# Residue replacements in an antibody Fv against antibiotic biosynthesis monooxygenase

The target is antibiotic biosynthesis monooxygenase from Propionibacteriaceae.

Target sequence (residues unprefixed): MSYQVIAQYRARPDTADQVAELLPRLAAASRTEAGCQAYTVNRDLEDTARFVIVETYRTAEDLATHRETEHFNEIAVGQIIPLLAHREVSAGQLDPV

Starting Fv (H: heavy chain, L: light chain, each numbered sequentially): VH: EVQLQQSGAELVRPGASVKLSCKASGYDFTRDADHWVKQTPVHGLEWIGAIYPGFDVIVYNQKFKGKATLTADISSTTAYMELRSLTSEDSAVYFCISFDGYLGTDYWGQGTTLTVSS VL: DIVMTQSPSSLAVSAGEKVTLSCKSSQSLFNDINGKNQLAWYQQKPGLSPTLLIYWASNRFSGVPDRFTGSGSGTDFTLTITSVQAEDLAVYYCKQFTYQLTFGGGTKLEIK

Structure prediction before any mutation:
């Protein structure tokens, strides 16, 4: 079973391009985690301040491990979050197939 | 103007818990981070952790996980730090800090002195 | 962890003298996203909380006298006080804020 995270970001009015540059770095670092199965970053083509991040982990414990990593704390918390006007995160277990 | 008013000095016994408060005004409490820092003569200034009340994000220095718990009350614009299982090593001055990570600027509270004495 | 090393640990000078305080980091503090160094300087007077002097390595905070100048980049940073005043008696700290904030050990400035 997989554990999915959907994060929705909205940048402050003048920070969208900085967020767009930082998110690929966070994604690349996150994919090096043993428990991270997928990490994709999507920018809204019409509302270019809006981003959607789709993350998949083996387990909820691997998501907890992700949030303790150096790259999460440095890039996500230290650099991206200060540039956001809004952040919303949904997480849940994916249905078995 | 930005102001951080911390709770008063505490004298507590080993093994107890204490909850320190930091009342914020003059800025958007839901956007900026509230950081906590410990100061002792031996270790200088040590970062404990941060809370972003509006983003439901809390980050701890690994050294203080299990010792400190950060919370915030948006309606009262107050950040809290609870320290548990107190020992003499927890005796220190504790500061709260309002940090704007976009501007790179911050404001410090006046500090709360905690004395843990048997 | 990024280790911040300050020197000297203390010094005593006469009023009107120029002082230079050093802060070195174990890793580069340069942020290539915004082109700035993630370093701040603080002044802590006896019995008071630290107050921000310099942010982004060289930007003077509001209300800070222009005798305080921050400079440097990467791993080597300097706080310069041109013409020290009696009111500058304090401990000066540097801090990195890339992640997991770490502080230097401080430099104690005394006025003879």
């Amino acid at each position: 079973m997989s554990y999915q995270v959907i994060a929705q970001y909205r940048a402050r009015p003048d920070t969208a391009d900085q967020v767009a540059e930082l998110l690929p770095r966070l994604a690349a670092a996150s994919r090096t985690e043993a428990g991270c199965q997928a990490y994709t970053v999507n920018r809204d083509l019409e509302d270019t301040a809006r981003f959607v991040i789709v993350e998949t982990y083996r387990t909820a414990e691997d998501l907890a491990t992700h949030r303790e990593t150096e790259h999460f704390n440095e890039i996500a918390v230290g650099q991206i979050i200060p540039l956001l006007a809004h952040r919303e995160v949904s997480a849940g277990q994916l249905d078995p197939v | 103007e930005v102001q951080l008013q911390q709770s008063g000095a505490e004298l507590v016994r080993p093994g107890a818990s204490v909850k320190l408060s930091c009342k914020a005004s003059g800025y958007d409490f839901t956007r900026d981070a509230d950081h906590w820092v410990k100061q002792t003569p031996v270790h200088g200034l040590e970062w404990i952790g941060a809370i972003y009340p509006g983003f439901d994000v809390i980050v701890y220095n690994q050294k203080f996980k299990g010792k400190a718990t950060l919370t915030a009350d948006i309606s009262s614009t107050t950040a809290y730090m609870e320290l548990r299982s107190l020992t003499s090593e927890d005796s220190a001055v504790y500061f709260c800090i309002s940090f704007d990570g976009y501007l790179g600027t911050d404001y410090w509270g006046q500090g709360t002195t905690l004395t843990v004495s048997s | 962890d990024i280790v911040m090393t300050q020197s000297p640990s203390s010094l005593a000078v006469s009023a009107g003298e120029k002082v230079t305080l050093s802060c070195k980091s174990s890793q580069s503090l340069f942020n290539d996203i915004n082109g700035k160094n993630q370093l701040a300087w603080y002044q802590q007077k006896p019995g008071l909380s630290p107050t921000l002097l310099i942010y982004w390595a060289s930007n003077r905070f509001s209300g800070v006298p222009d005798r305080f100048t921050g400079s440097g980049s990467g791993t080597d940073f300097t706080l310069t006080i041109t013409s020290v005043q009696a009111e500058d008696l304090a401990v000066y700290y540097c801090k990195q804020f890339t992640y997991q904030l770490t502080f230097g050990g401080g430099t104690k400035l005394e006025i003879k």

All structures and binding effects are predictions from modelled interfaces, not measurements.

## H:R31K/H:D32A

The starting Fv is the first template. In CDR-H1, H:Arg31 lies against target Arg12 despite their like charges, and H:Asp32 grazes the same residue. This candidate is a much poorer predicted binder, with no reliable placement on the target. Lysine preserves the positive charge while alanine removes a neighbouring negative one, which may worsen repulsion from Arg12.

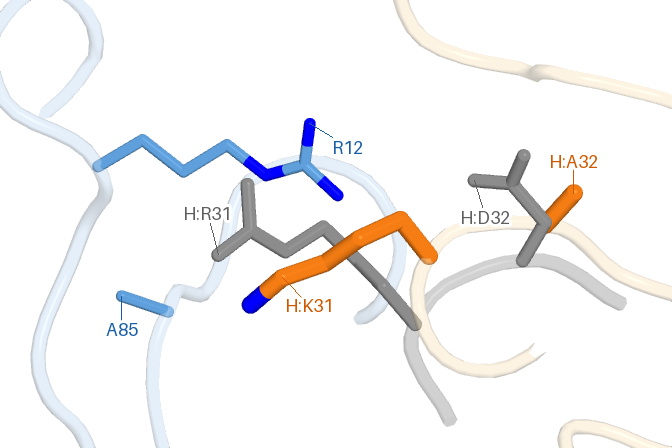
H:R31K/H:D32A near Arg12 and Ala85, with old side chains in gray, new ones in orange and target residues in blue. Each close-up shows one of several predicted models, with close polar atoms joined by dashes; a bond that most other predictions lack is treated as absent in the text.

## L:D32L/L:Y99D

L:Asp32 in CDR-L1 forms a salt bridge with Arg25. L:Tyr99 in CDR-L3 hydrogen-bonds to Glu70 and rests against Glu70, Asn73 and Glu74. The predicted effect is strongly negative, and the binding mode becomes uncertain. Leucine cannot form the bridge, and aspartate substitutes a short acid for a ring beside two glutamates, so either could be responsible.

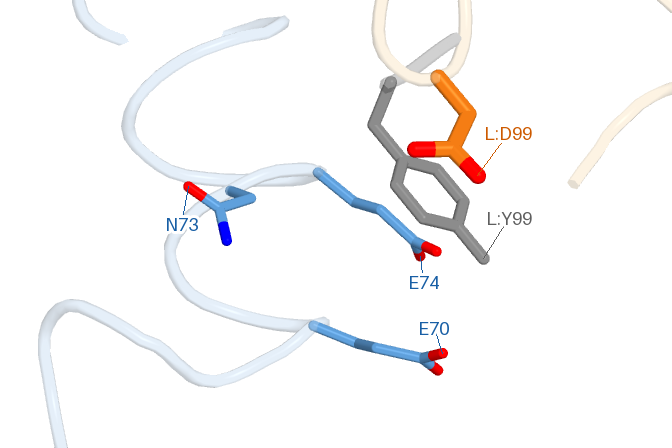
L:Y99D with target Glu70, Asn73 and Glu74.

## H:Y102H/L:N31D/L:Y99G

H:Tyr102 in CDR-H3 contacts Arg12, Thr15 and Leu83 and hydrogen-bonds to Asp14. L:Asn31 hydrogen-bonds to Gln79, and L:Tyr99 covers Glu70, Asn73 and Glu74. Predicted binding is greatly reduced, and no dependable complex emerges. Shrinking one tyrosine, deleting the other's side chain and removing an amide donor probably disturbs too many contacts at once.

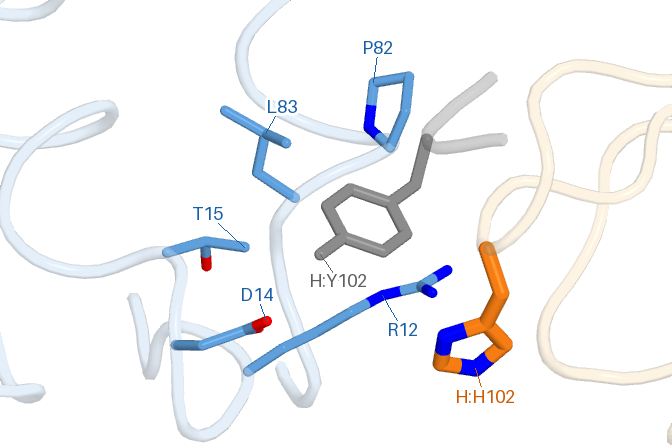
H:Y102H laid onto the template pose, with Arg12, Asp14, Thr15, Pro82 and Leu83.

## H:V57I/H:F99L

H:Val57 in CDR-H2 sits on the helical residues Val77 and Ile81, while H:Phe99 in CDR-H3 has no persistent target contact. The candidate is a better predicted binder and becomes the template. H:Ile57 keeps both hydrophobic contacts and also reaches Arg87, plausibly because its extra carbon fills spare room. H:Leu99 makes no lasting contact, although an indirect contribution through loop shape remains possible.

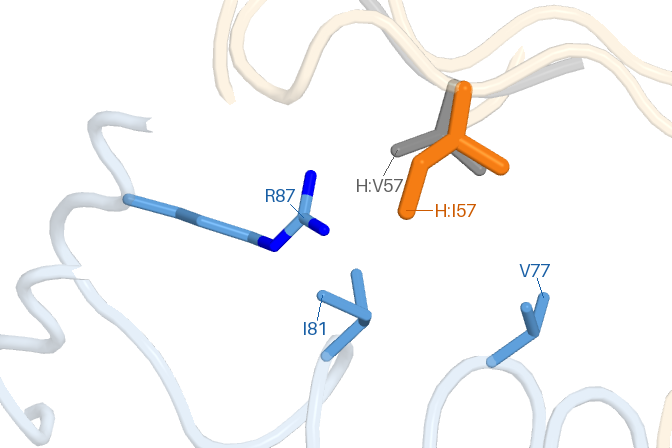
H:V57I with Val77, Ile81 and Arg87.

## H:D100Y

H:Asp100 in CDR-H3 forms a salt bridge with Arg12 in the template. Tyrosine here is predicted to destabilize the complex severely, leaving the Fv without a well-defined position. The ring may be too bulky for this part of the loop, but the replacement changes size and charge together, so it does not show that the bridge itself is essential.

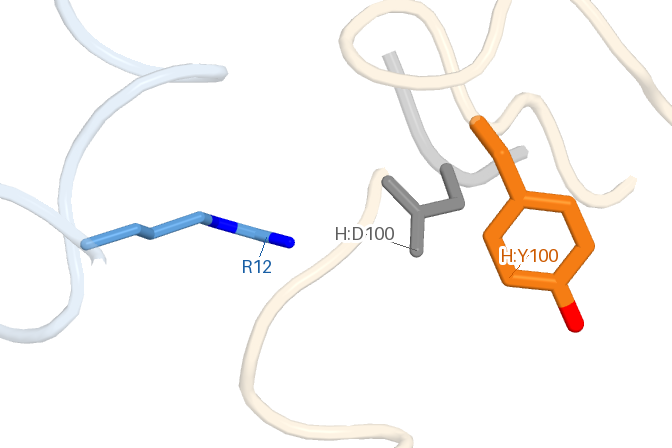
H:D100Y beside Arg12.

## H:F55Y/L:Y99K

H:Phe55 in CDR-H2 lies across Ile81, Leu84, His86 and Arg87, with a backbone hydrogen bond to Arg87. L:Tyr99 now rests on Asn73 and Glu74. The pair gives a far poorer predicted binder whose placement is unresolved. A hydroxyl may suit the partly hydrophobic site of H:Phe55 badly, and any attraction of lysine to Glu74 appears insufficient to compensate for the two changes.

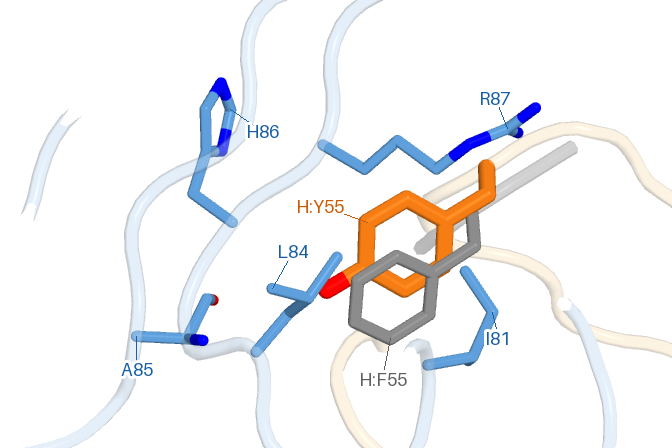
H:F55Y laid onto the template pose, with Ile81, Leu84, Ala85, His86 and Arg87.

## H:D100E/H:Y102R/L:Y99L

H:Asp100 pairs with Arg12, H:Tyr102 touches Arg12, Thr15 and Leu83, and L:Tyr99 meets Asn73 and Glu74. Predicted binding falls sharply. The Fv shifts, and none of the three new residues holds a consistent target contact. Losing two aromatic surfaces while introducing a positive charge near Arg12 is a plausible cause.

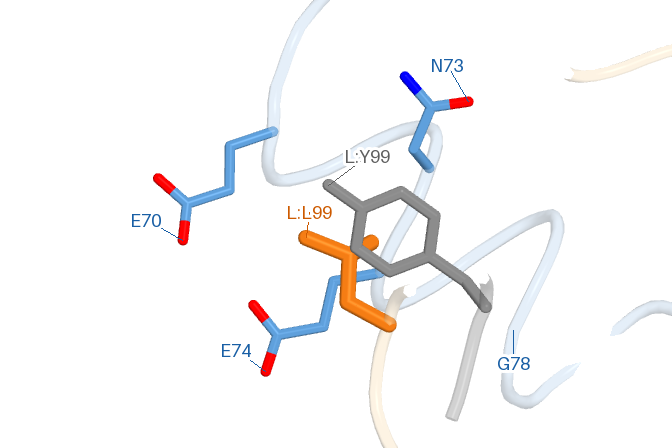
L:Y99L with Glu70, Asn73, Glu74 and Gly78.

## H:G54R/H:G101S

H:Gly54 in CDR-H2 only brushes Arg87, and H:Gly101 in CDR-H3 only brushes Pro82. The predicted effect is large and negative, with no trustworthy binding mode. Arginine would bring bulk and like charge toward Arg87, and either replacement could alter a loop's backbone. Their effects cannot be separated.

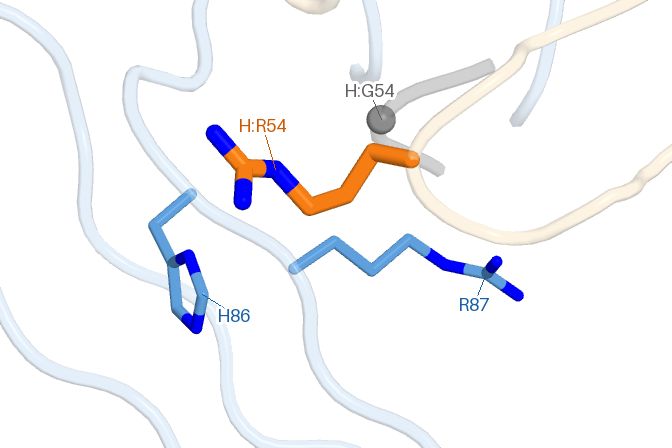
H:G54R laid onto the template pose, with His86 and Arg87.

## L:Y99E

This candidate changes only L:Tyr99, whose ring lies on the helical residues Asn73 and Glu74. Predicted binding is reduced. L:Glu99 touches Asn73 and Val77 but no longer Glu74. A flexible side chain probably covers the helix less well than a ring, and nearby acidic residues may also repel it.

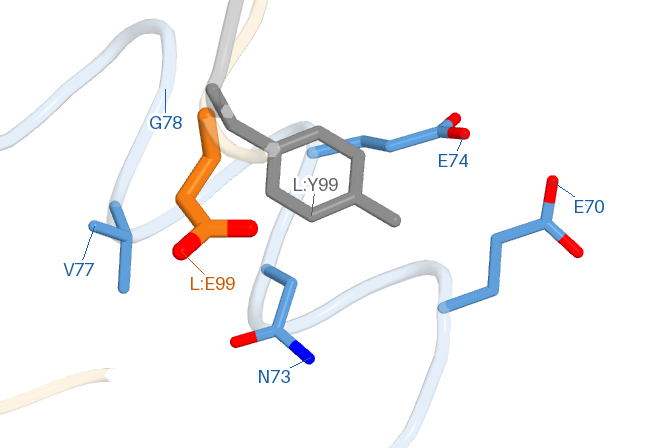
L:Y99E with Glu70, Asn73, Glu74, Val77 and Gly78.

## H:F55W/H:D56A

H:Phe55 contacts Ile81, Leu84, His86 and Arg87, and its neighbour H:Asp56 just reaches Arg87. The replacements are predicted to destabilize the complex. H:Trp55 retains those contacts and the backbone hydrogen bond, while H:Ala56 has no regular partner. Elsewhere, H:Ile57 loses Arg87 and H:Asp100 loses its bridge to Arg12. The larger ring may displace the surrounding loops, though alanine could also contribute.

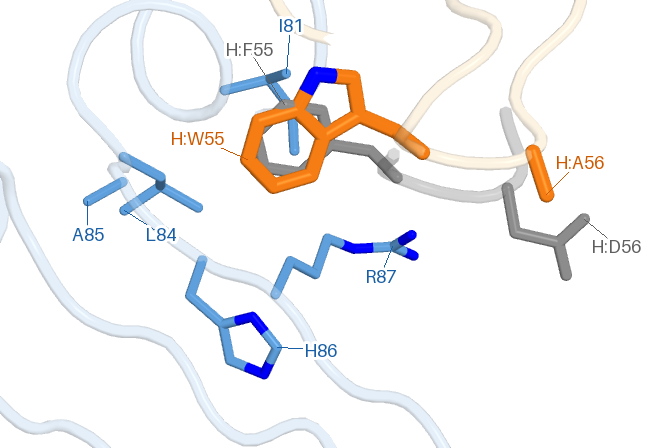
H:F55W/H:D56A with Ile81, Leu84, Ala85, His86 and Arg87.

## L:Y99S

Serine replaces the L:Tyr99 ring over Asn73 and Glu74 with a small polar side chain. The result is a poorer predicted binder. L:Ser99 reaches only Asn73, and H:Ile57 loses its contact with Val77. Because serine is neutral, reduced coverage of the helix is a likelier explanation than charge.

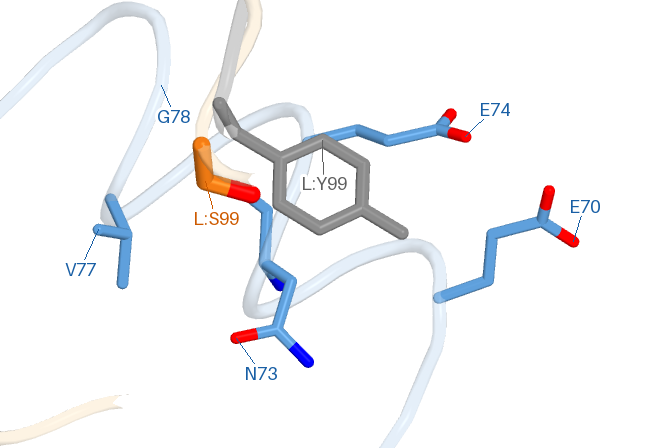
L:Y99S with Glu70, Asn73, Glu74, Val77 and Gly78.

## H:R31L/H:Y102W/L:I33R

H:Arg31 abuts Arg12, and H:Tyr102 contacts Arg12, Thr15 and Leu83. L:Ile33 in CDR-L1 nestles against Gln18, Glu21 and Leu22. Together the replacements have a strongly negative predicted effect, and the complex is poorly defined. Arginine may be unsuited to the hydrophobic Leu22, or tryptophan may crowd its site. Any relief of repulsion at H:31 is not enough to offset the loss.

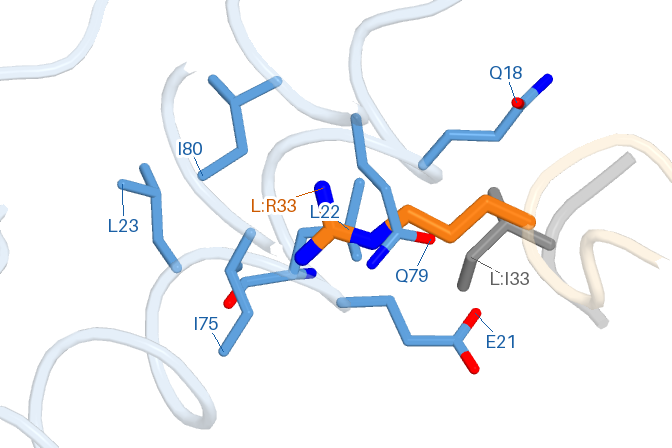
L:I33R laid onto the template pose, with target residues including Gln18, Glu21, Leu22 and Gln79.

## H:F55Y

Here the only change is a hydroxyl on H:Phe55, which spans Ile81, Leu84, His86 and Arg87. Predicted binding is reduced. H:Tyr55 keeps Ile81, Arg87 and the backbone hydrogen bond but loses Leu84 and His86, suggesting that the polar tip keeps the ring from seating fully. The loss is milder than with H:F55Y/L:Y99K, implying that the lysine added to that candidate's penalty.

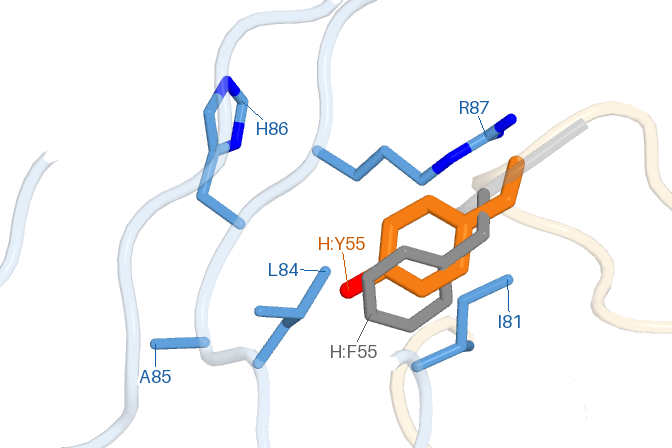
H:F55Y with Ile81, Leu84, Ala85, His86 and Arg87.

## L:Y99T

Threonine puts a short, branched side chain where L:Tyr99 meets Asn73 and Glu74. The predicted effect is negative. L:Thr99 contacts only Glu74. Like serine, it offers a hydroxyl but seems to lack the reach and flat surface needed to cover both target residues.

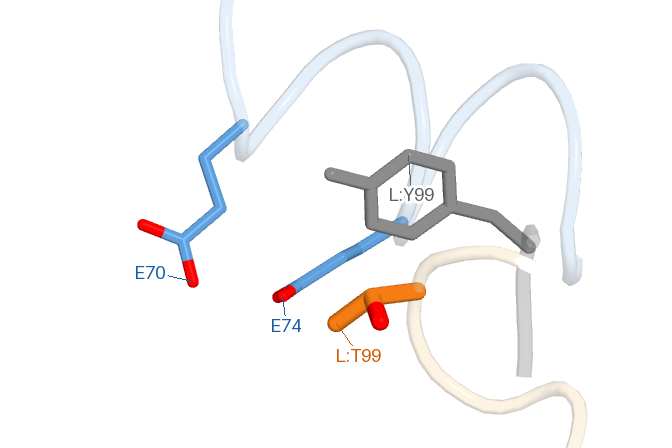
L:Y99T with Glu70 and Glu74, showing the template laid onto the candidate's pose.

## H:G101P

H:Gly101, a flexible point in CDR-H3, has only marginal contact with Pro82. Proline is predicted to stabilize the complex, and this candidate becomes the template. H:Pro101 rests against Pro82, and L:Ile33 gains a backbone hydrogen bond to Gln18. The ring probably adds nonpolar contact while stiffening the loop. The gain comes despite loss of the salt bridges from H:Asp100 to Arg12 and from L:Asp32 to Arg25, so neither appears indispensable.

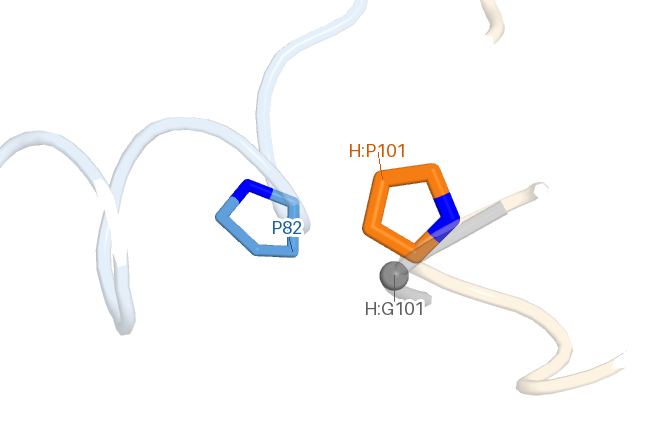
H:G101P beside Pro82.

## H:F55M/L:I33S/L:Y99H

In this template, H:Phe55 contacts Ile81 and the stretch from Leu84 to Arg87. L:Ile33 touches Gln18 and Leu22, and L:Tyr99 covers Asn73, Glu74 and Val77. Predicted binding is much reduced, with no credible placement of the Fv. Three separate patches receive more flexible or more polar side chains, which probably weakens their combined packing.

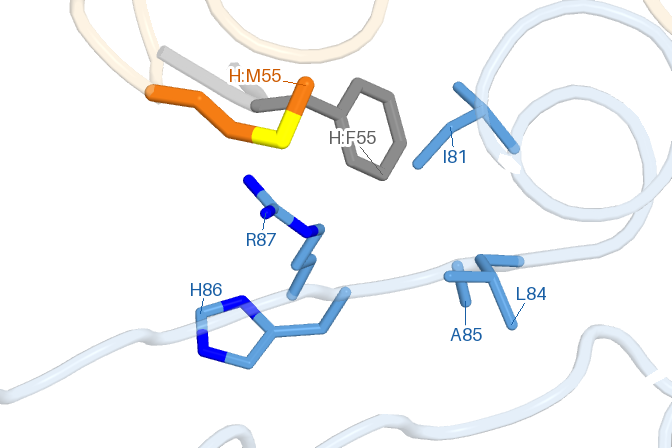
H:F55M laid onto the template pose, with Ile81, Leu84, Ala85, His86 and Arg87.

## H:Y52H/H:F55M

H:Tyr52 in CDR-H2 lies on Val77 and Ile81, near H:Phe55 on Ile81 and Leu84 to Arg87. This candidate is a poorer predicted binder. H:Met55 preserves the contacts and backbone hydrogen bond of phenylalanine, whereas H:His52 loses Val77 and scarcely reaches Ile81. The bridge from H:Asp100 to Arg12 returns, but the hydrogen bond from L:Ile33 to Gln18 disappears. The contacts point toward the smaller, polar histidine, although methionine is not tested alone.

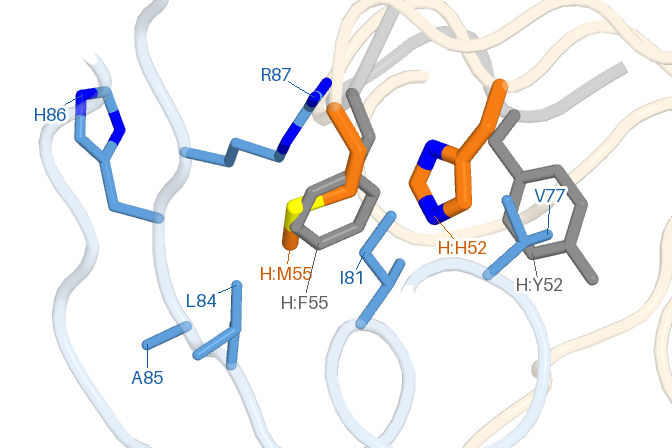
H:Y52H/H:F55M with Val77, Ile81, Leu84, Ala85, His86 and Arg87.

## H:D56G/L:I33V/L:Q100S

H:Asp56 grazes Arg87, L:Ile33 contacts Leu22 and Gln18 with a backbone hydrogen bond to the latter, and L:Gln100 has no stable partner. Predicted binding is improved, and all three replacements enter the template. L:Val33 keeps Leu22 and the hydrogen bond, H:Gly56 remains marginal at Arg87, and L:Ser100 makes no sustained contact. H:Tyr102 now also meets Pro82. Smaller side chains may let the loops settle, but the contacts do not single out a cause.

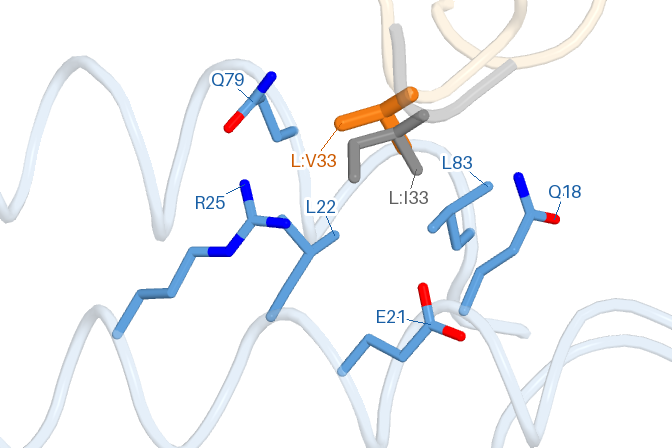
L:I33V with Gln18, Glu21, Leu22, Arg25, Gln79 and Leu83.

## Final design and target preferences

The best design carries H:D56G/H:V57I/H:F99L/H:G101P/L:I33V/L:Q100S. It is a far better predicted binder than the starting Fv, and its interface is modelled with confidence.

Final Fv: VH: EVQLQQSGAELVRPGASVKLSCKASGYDFTRDADHWVKQTPVHGLEWIGAIYPGFGIIVYNQKFKGKATLTADISSTTAYMELRSLTSEDSAVYFCISLDPYLGTDYWGQGTTLTVSS VL: DIVMTQSPSSLAVSAGEKVTLSCKSSQSLFNDVNGKNQLAWYQQKPGLSPTLLIYWASNRFSGVPDRFTGSGSGTDFTLTITSVQAEDLAVYYCKQFTYSLTFGGGTKLEIK

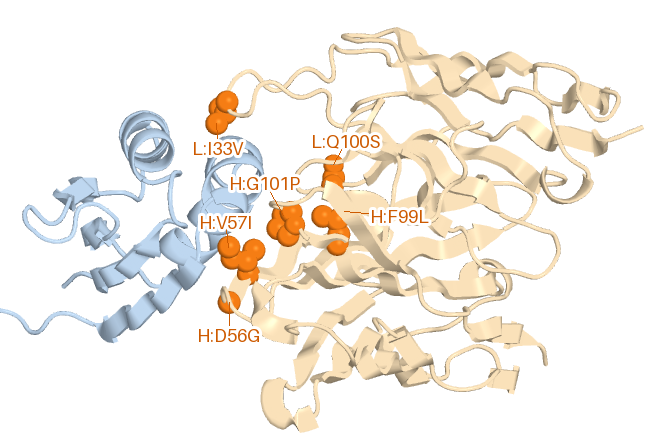
The final complex, with the target in pale blue, the binder in pale orange and side chains that differ from the start as orange spheres.

The predictions favor close hydrophobic packing on Val77, Ile81 and the segment from Leu84 to Arg87. CDR-H2 supplies it through H:Tyr52, H:Phe55, H:Ile57 and H:Val59, with a backbone hydrogen bond to Arg87. Phenylalanine is preferred to tyrosine at H:55, and candidates with tryptophan or methionine there also fare worse, though always alongside other replacements.

The helical face at Asn73, Glu74 and Val77 favors tyrosine at L:99, where glutamate, serine and threonine each reduce predicted binding. Pro82 favors proline at H:101, next to H:Tyr102, which contacts Pro82 and Arg12. Leu22 accommodates a branched nonpolar residue at L:33, whose backbone bonds to Gln18. The hydrogen bond from L:Asn31 to Gln79 and the salt bridge from framework H:Lys65 to Glu68 persist, but neither is tested in isolation.

The predictions argue against tyrosine in place of H:Asp100, even though its salt bridge can be lost. With less certainty, they also discourage adding positive charge near Arg12 or Arg87. Overall, they favor keeping the aromatic contacts and refining the fit around them with compact nonpolar side chains.